# Designing a minibinder against a bacterial SRPBCC protein

The target was a bacterial ligand-binding SRPBCC domain-containing protein, possibly just one domain of it.

Target sequence: MKLQIDTRVSSSVSQVAAGFQSDLFQALAPPFPRIKLLKFDGNKVGDIVSLELNFLVFKQRWTSKIVHFEEREDLFSFIDIGTELPFFLKSWQHRHHIYQESDNSTIISDQIQFTAPFGLSFLLWPALYLQFLYRKPVYKRIFNKNR

Starting binder: DPDDWWDPRERRRRARNADDDAAEARRVKRNLRRLLRIAIRAARSGGANSKVAKVIIVVALMLRNL

Co-folded model of the target and the binder:
């Protein structure tokens, strides 16, 4: 299934790109499950991000690998794929796509493709949508500087 | 160009403000509650696989915290 969340911010592409560090990743953590960052190499091809997910009654692991990176004056984009996923996901691809919309606005686009086991993608879609929707106020808090 | 979301409805949705996002979140939460209720009933009547039940529990926990 596909999921896309776009956020408009007032910072430039280069300013947003500079902010894509481990601190932002931790600030973007969903309300639930609780996230512990185990490894954060960066956003270049071959880089690994590994998480512990605490669901209170059990823990799971999520490991992603960067497989694509592109940067130019008006674009900052990278793709991660799930190499180790929690039991409720069968496949995961996340494109982080940051592009210039106008002279004073940038779009942060979270573009996700996933599948769930047992034909449960339709149940996970709205849950994941809500989880990613909560990123928007975090992006705006960090990247809307000149109000 | 990575923008394969050229549908005019998707483009307008991408450009929405925070008030529109909150309304969309409430609508999606309502739909998820309905889906989850259906999934729980089906799991109980069908003697569901423990792994299917775990996925349902994960979704229920996510919804409770939203």
């Amino acid at each position: 299934m596909k999921l896309q969340i776009d956020t408009r911010v007032s910072s430039s592409v280069s300013q947003v790109a500079a902010g894509f560090q481990s601190d932002l990743f931790q600030a973007l953590a969903p309300p639930f499950p609780r996230i512990k960052l185990l490894k954060f190499d960066g956003n270049k091809v071959g880089d690994i991000v590994s998480l512990e997910l605490n669901f209170l009654v059990f823990k799971q692991r999520w490991t992603s690998k960067i497989v694509h990176f592109e940067e130019r004056e008006d674009l900052f984009s990278f793709i991660d794929i799930g190499t180790e996923l929690p039991f409720f996901l069968k496949s995961w691809q996340h494109r982080h796509h940051i592009y210039q919309e106008s002279d004073n606005s940038t779009i942060i686009s979270d573009q996700i493709q996933f599948t769930a086991p047992f034909g449960l993608s339709f149940l996970l879609w709205p849950a994941l949508y809500l989880q990613f929707l909560y990123r928007k106020p975090v992006y705006k808090r960090i990247f809307n500087k000149n109000r | 160009d990575p923008d394969d979301w050229w549908d005019p409805r998707e483009r307008r949705r991408r450009a929405r403000n925070a008030d529109d996002d909150a309304a969309e979140a409430r609508r999606v939460k309502r739909n998820l509650r309905r889906l989850l209720r259906i999934a729980i009933r089906a799991a109980r009547s069908g003697g569901a696989n423990s792994k299917v039940a775990k996925v349902i529990i994960v979704v229920a926990l996510m919804l409770r915290n939203l």

Every structure here, and every gain, loss or lack of change, was computed rather than measured.

## Helices 2 and 3

We began with binder substitutions alanine 39 to serine, at a site grazing the target's Leu123, and lysine 51 to histidine, at one resting on its Phe118. Predicted binding was unchanged, so the starting design remained the running best. Both contacts persisted, suggesting that neither required the original side chain.

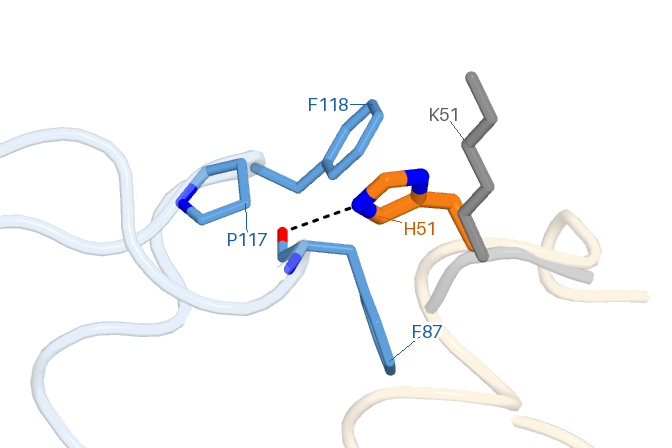
Lysine 51 to histidine near the target's Phe87, Pro117 and Phe118, with old side chains gray, new ones orange and target residues blue. Here and below, any dashes link polar atoms that lie close in one sampled model; the text counts only contacts that most of the models share.

Next came aspartate 21 to glutamate and glutamate 24 to isoleucine. The aspartate had formed a salt bridge with the target's Lys136, and the glutamate a hydrogen bond with its Tyr129. Predicted affinity held level. The bridge survived and isoleucine still lay against the tyrosine, so the hydrogen bond looked dispensable.

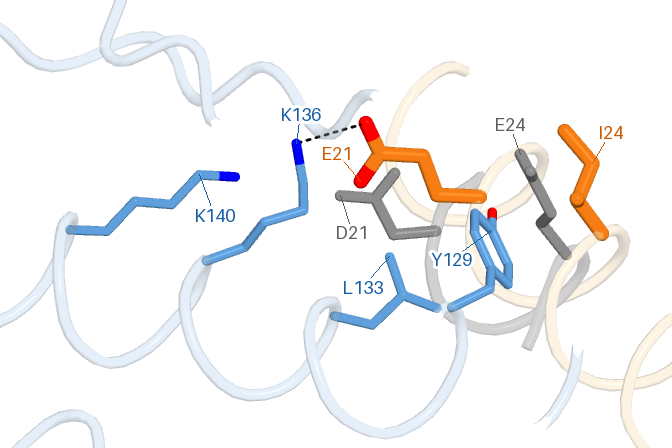
Aspartate 21 to glutamate and glutamate 24 to isoleucine, with the target's Tyr129 and Lys136.

The third mutant changed alanine 53 to arginine and lysine 54 to arginine. Only the lysine had a steady contact, with the target's Phe87. The pair was predicted to strengthen binding, and this became the running best. Arginine's flat, charged end can stack on aromatic rings, but the contacts were the same as before and did not explain the gain.

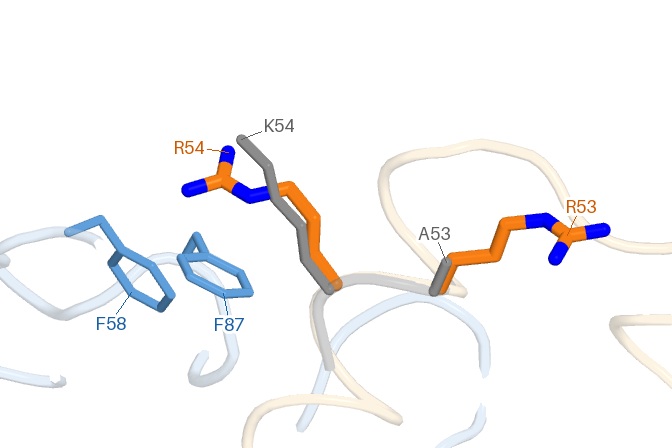
Alanine 53 and lysine 54 to arginine, near the target's Phe58 and Phe87.

Then we had valine 58 to tyrosine and valine 59 to methionine. The former valine sat among the target's Phe55, Phe58, Phe87 and Phe88, the latter against its Leu123. Predicted affinity was far lower. The binder shifted, and while methionine kept its contact, tyrosine left most of the cluster to reach the target's Phe32 and hydrogen-bond with its Gln131. The ring was probably too bulky for the valine's place.

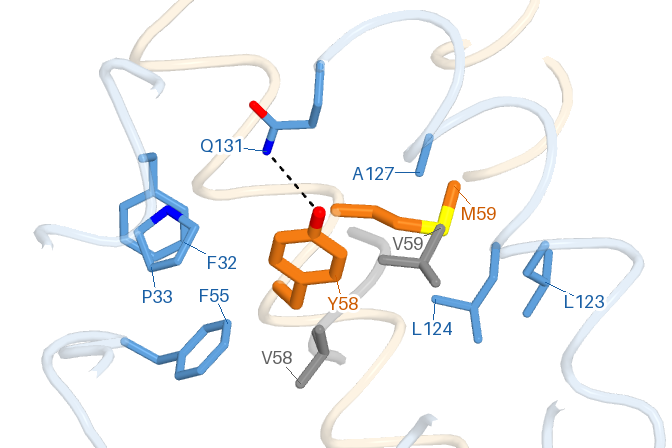
Valine 58 to tyrosine and valine 59 to methionine, with the target's Phe32, Phe55, Leu123 and Gln131.

Lysine 51 to phenylalanine and leucine 61 to phenylalanine replaced residues touching the target's Phe118 and Phe32, respectively. This mutant was a poorer predicted binder. The ring at 51 added the target's Phe87, Pro117 and Leu120, but the binder moved and its Leu35, Val52 and Val55 lost contacts. Extra bulk may have cost more than it gained.

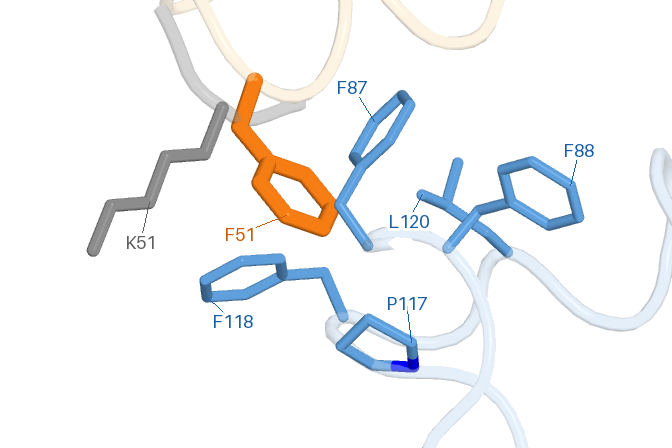
Lysine 51 to phenylalanine, with the target's Phe87, Pro117, Phe118 and Leu120.

## The amino-terminal region and the helical faces

The next mutant combined glutamate 10 to asparagine, arginine 14 to isoleucine, leucine 35 to methionine and leucine 61 to isoleucine. The first two sites had little or no contact, while the leucines met the target's Phe122 and Phe32. Predicted binding stayed about the same. Despite a shift, both hydrophobic replacements kept those partners, and methionine also reached the target's Leu123.

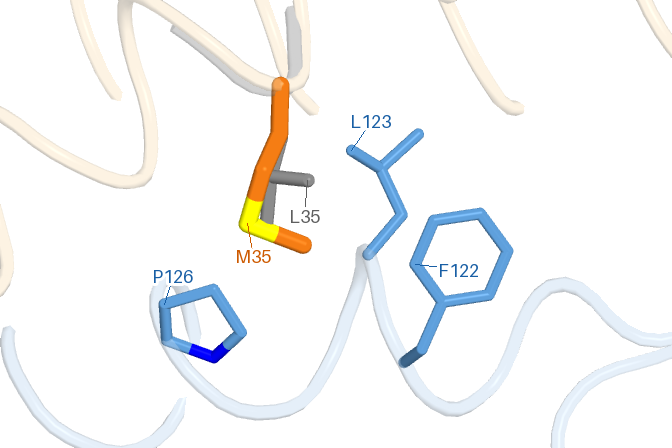
Leucine 35 to methionine, with the target's Phe122, Leu123 and Pro126.

With glutamate 24 to tryptophan and leucine 66 to valine, we altered contacts to the target's Tyr129 and to its Leu130 and Gln131. The combination was expected to hurt. Those contacts remained, but the binder moved, taking its Val58 off the target's Phe58 and its Met62 off the target's Phe88. That looser fit may account for the loss.

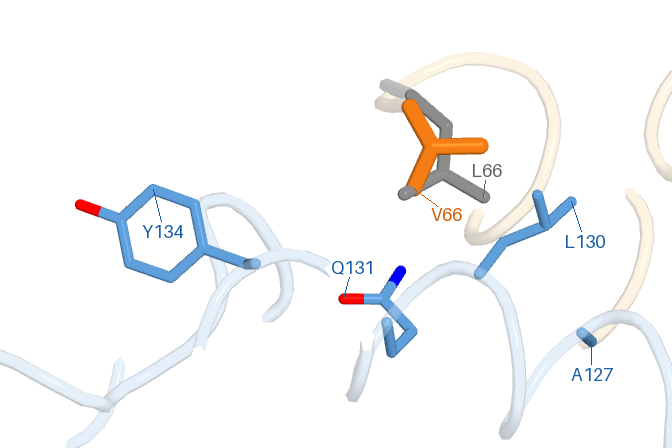
Leucine 66 to valine, with the target's Leu130 and Gln131.

Leucine 32 to asparagine, at a site covering the target's Pro126 and Ala127, came with valine 58 to proline, in the phenylalanine cluster. Predicted binding was reduced. Asparagine traded packing for a hydrogen bond to the backbone of the target's Pro126, and proline lost the target's Phe55 and Phe58. Reduced hydrophobic contact, or proline straining the helix, could be responsible.

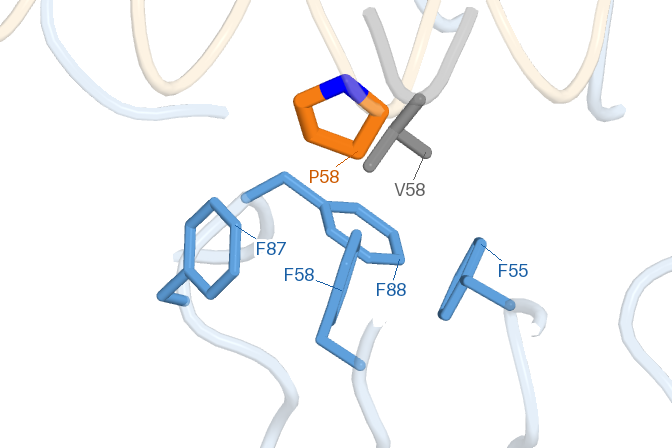
Valine 58 to proline, with the target's Phe55, Phe58, Phe87 and Phe88.

Proline 2 to aspartate and alanine 22 to glycine involved no steady target contacts. They were expected neither to help nor to hurt. The binder shifted, but both sites stayed clear of the target, which probably explains the tolerance.

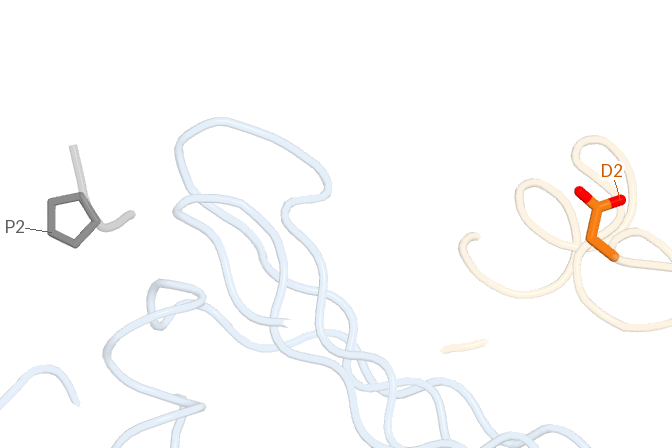
Proline 2 to aspartate, with the old binder laid onto the new pose and no target residue close enough to draw.

Then came valine 28 to threonine, valine 52 to threonine, valine 58 to methionine and valine 59 to leucine. In order, these valines touched the target's Pro126, Tyr129 and Leu130; its Phe118; the phenylalanine cluster; and its Leu123. Predicted affinity was essentially unchanged. In a shifted pose, the threonines still met hydrophobic residues, leucine kept its partner and methionine held most of the cluster, perhaps because it is flexible as well as nonpolar.

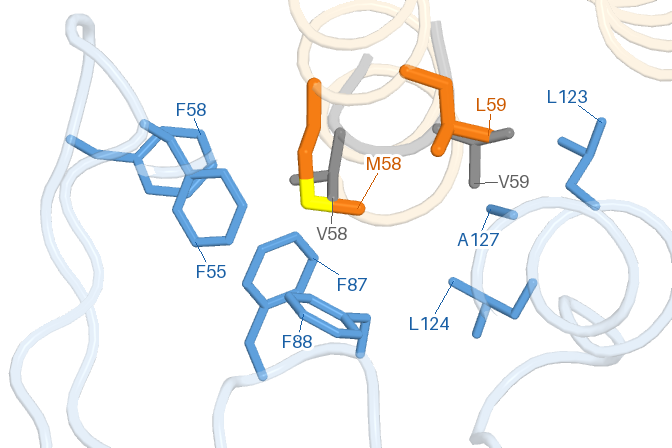
Valine 58 to methionine and valine 59 to leucine, with the target's Phe55, Phe58, Phe88 and Leu123.

Another mutant carried aspartate 4 to asparagine, arginine 13 to serine, leucine 32 to alanine and lysine 51 to valine. The aspartate had no steady partner, and the arginine sat near a like charge, the target's Arg8. The leucine covered the target's Pro126 and Ala127, and the lysine its Phe118. Predicted binding did not move appreciably. Alanine kept only the proline contact, while serine removed the like charge and valine added the target's Pro117, so small effects may have cancelled.

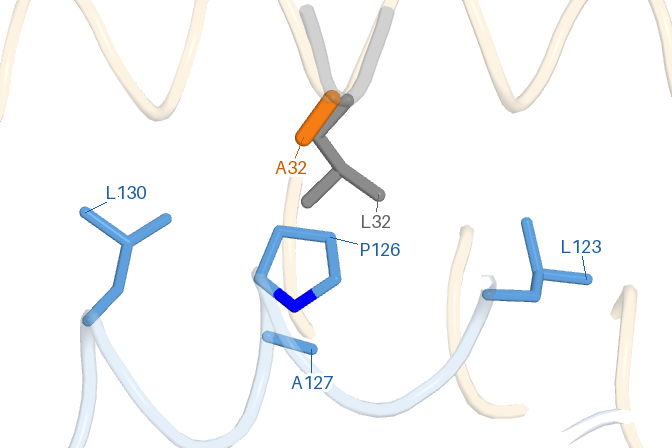
Leucine 32 to alanine, with the target's Pro126 and Ala127.

## Around the target's Phe118 and Leu123

Leucine 36 to alanine and asparagine 49 to tyrosine changed residues that only brushed the target's Leu123 and Phe118. The pair was predicted to weaken binding severely. No reliable complex emerged, and such light original contacts offered little explanation.

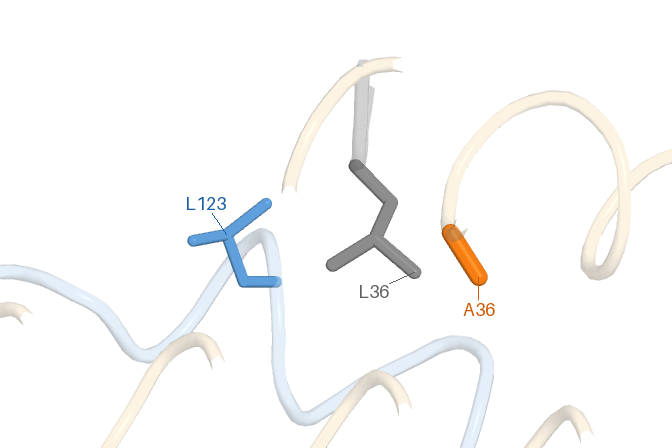
Leucine 36 to alanine, beside the target's Leu123.

We then took alanine 18 to isoleucine, lysine 29 to leucine, asparagine 31 to leucine and valine 55 to isoleucine. Positions 18 and 31 had no steady contacts. The lysine lay on the target's Leu130, and the valine on its Phe87, Phe88 and Leu120. Predicted binding was improved, making this the running best. Isoleucine 55 extended to the target's Pro117 and Phe118, leucine 29 gave the target's Leu130 a nonpolar partner, and the binder's Val28 gained the target's Trp125. Better hydrophobic packing seemed likely, though no single substitution could be credited.

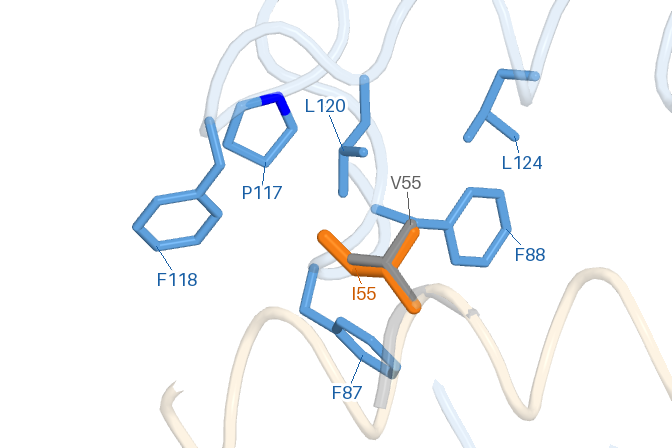
Valine 55 to isoleucine, with the target's Phe87, Phe88, Pro117, Phe118 and Leu120.

On that background came aspartate 21 to glutamate, valine 28 to methionine, alanine 39 to lysine and isoleucine 56 to valine. The aspartate paired with the target's Lys136, the valine met its Trp125, Pro126, Tyr129 and Leu130, and the others skimmed its Leu123. Predicted affinity fell sharply, and the binder could not be placed with confidence. Since glutamate 21 had been tolerated earlier, crowding at 28 or a charge at 39 seemed more plausible causes.

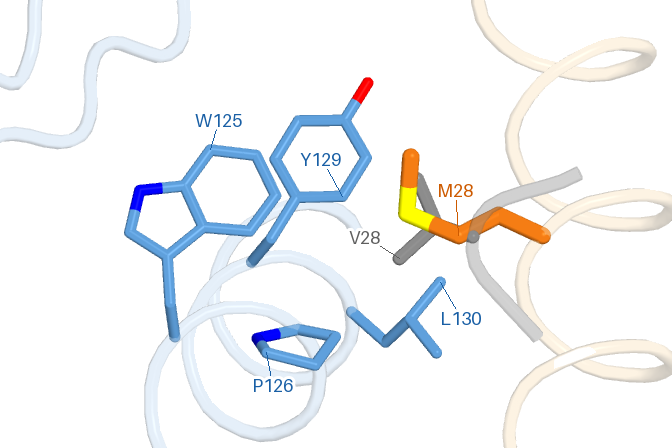
Valine 28 to methionine, with the target's Trp125, Pro126, Tyr129 and Leu130.

Aspartate 7 to serine and asparagine 49 to serine altered loop residues whose only contact was the asparagine's glancing one with the target's Phe118. Predicted binding was unchanged. Neither serine engaged the target steadily, so that contact probably mattered little.

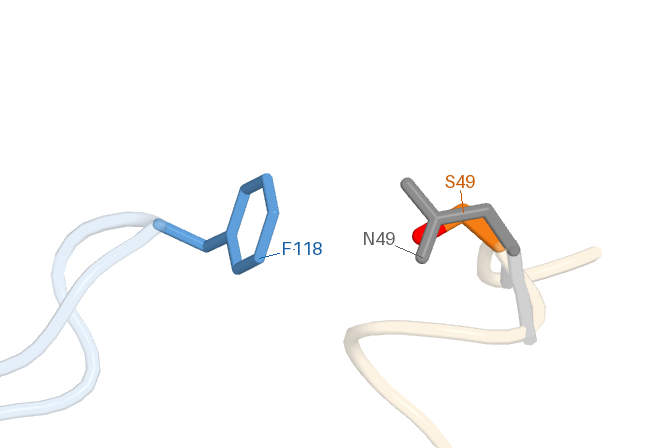
Asparagine 49 to serine, near the target's Phe118.

## The target's aromatic residues and their neighbours

The next mutant had leucine 35 to phenylalanine, isoleucine 55 to leucine, leucine 61 to valine and methionine 62 to lysine. The originals rested, respectively, on the target's Phe122, the patch around its Phe87 and Phe118, its Phe32 and its Phe88. This was a far poorer predicted binder, with no dependable docking position. Placing lysine's charge in a greasy area was one possible cause, and reshaping the other side chains another.

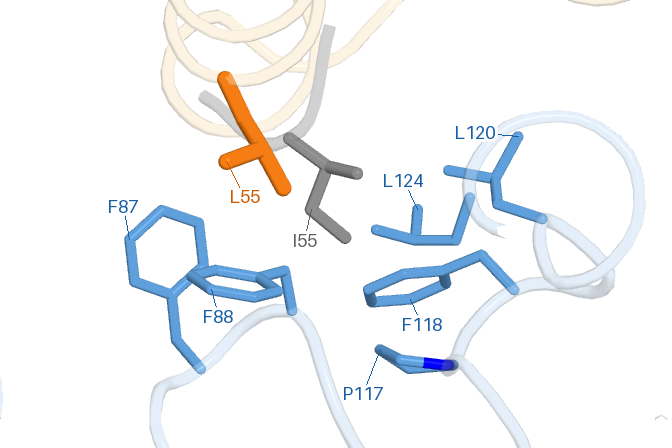
Isoleucine 55 to leucine, laid onto the earlier design's pose, with the target's Phe87, Phe88, Phe118 and Leu120.

Alanine 25 to valine, leucine 36 to isoleucine, valine 52 to isoleucine and valine 58 to aspartate came together. The alanine grazed the target's Leu130 and Leu133, the leucine met its Leu123, and the valines met its Phe118 and the phenylalanine cluster. Predicted binding was greatly reduced. The binder shifted, valine 25 packed more closely, both isoleucines made only faint contact, and aspartate had no steady partner. Burying a carboxylate among phenylalanines was probably too costly.

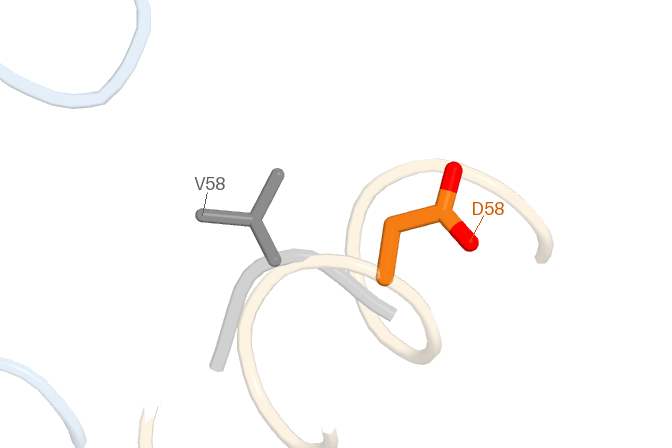
Valine 58 to aspartate, with the old binder laid onto the new pose and no target residue near enough to show.

We also had aspartate 3 to glutamate, glutamate 24 to lysine, leucine 32 to lysine and leucine 36 to glutamine. The originals brushed the target's His97, lay on its Tyr129, covered its Pro126 and Ala127, and met its Leu123, in that order. The set was expected to hurt badly. As the binder moved, lysine 24 reached the target's Trp125 and kept its Tyr129, but the other new residues made no steady contact. Polar side chains at 32 and 36 probably suited this nonpolar surface poorly.

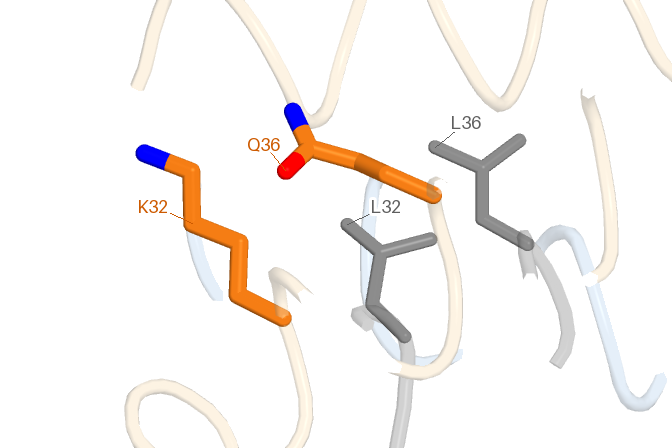
Leucine 32 to lysine and leucine 36 to glutamine, with the old binder laid onto the new pose and no target residue in range.

## The whole interface

The best design overall, a better predicted binder than the start with a confidently modelled interface, carried Ile18, Leu29, Leu31, Arg53, Arg54 and Ile55.

Final binder: DPDDWWDPRERRRRARNIDDDAAEARRVLRLLRRLLRIAIRAARSGGANSKVRRIIIVVALMLRNL

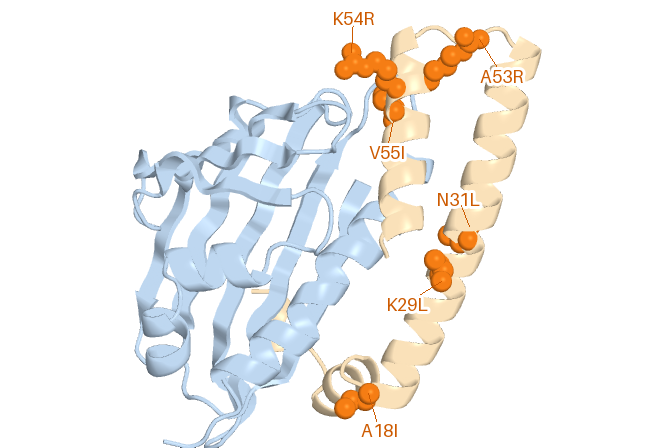
The final complex, with the target pale blue, the binder pale orange and side chains that differ from the start as orange spheres.

The predictions favored a close-fitting hydrophobic face on binder helices 2 and 3. On helix 3, that meant isoleucine at 55, spanning the target's Phe87, Phe88 and Phe118, and valine or methionine at 58 in the phenylalanine cluster. Nonpolar residues at 59, 61 and 62 completed the face, with arginines at 53 and 54 alongside.

On helix 2, they favored a compact residue at 28 and nonpolar ones at 29, 32, 35 and 36, against the target's helical stretch from Phe122 to Leu130. An acidic residue at 21 paired with the target's Lys136 throughout the better designs.

The choices to avoid, all inferred from combined substitutions, were tyrosine, proline or aspartate at 58, polar residues at 32, replacing leucine 36, lysine at 62, and added aromatic bulk at 24, 51 or 61. For this target, the predictions rewarded filling out the existing fit more than reaching for new contacts with large rings.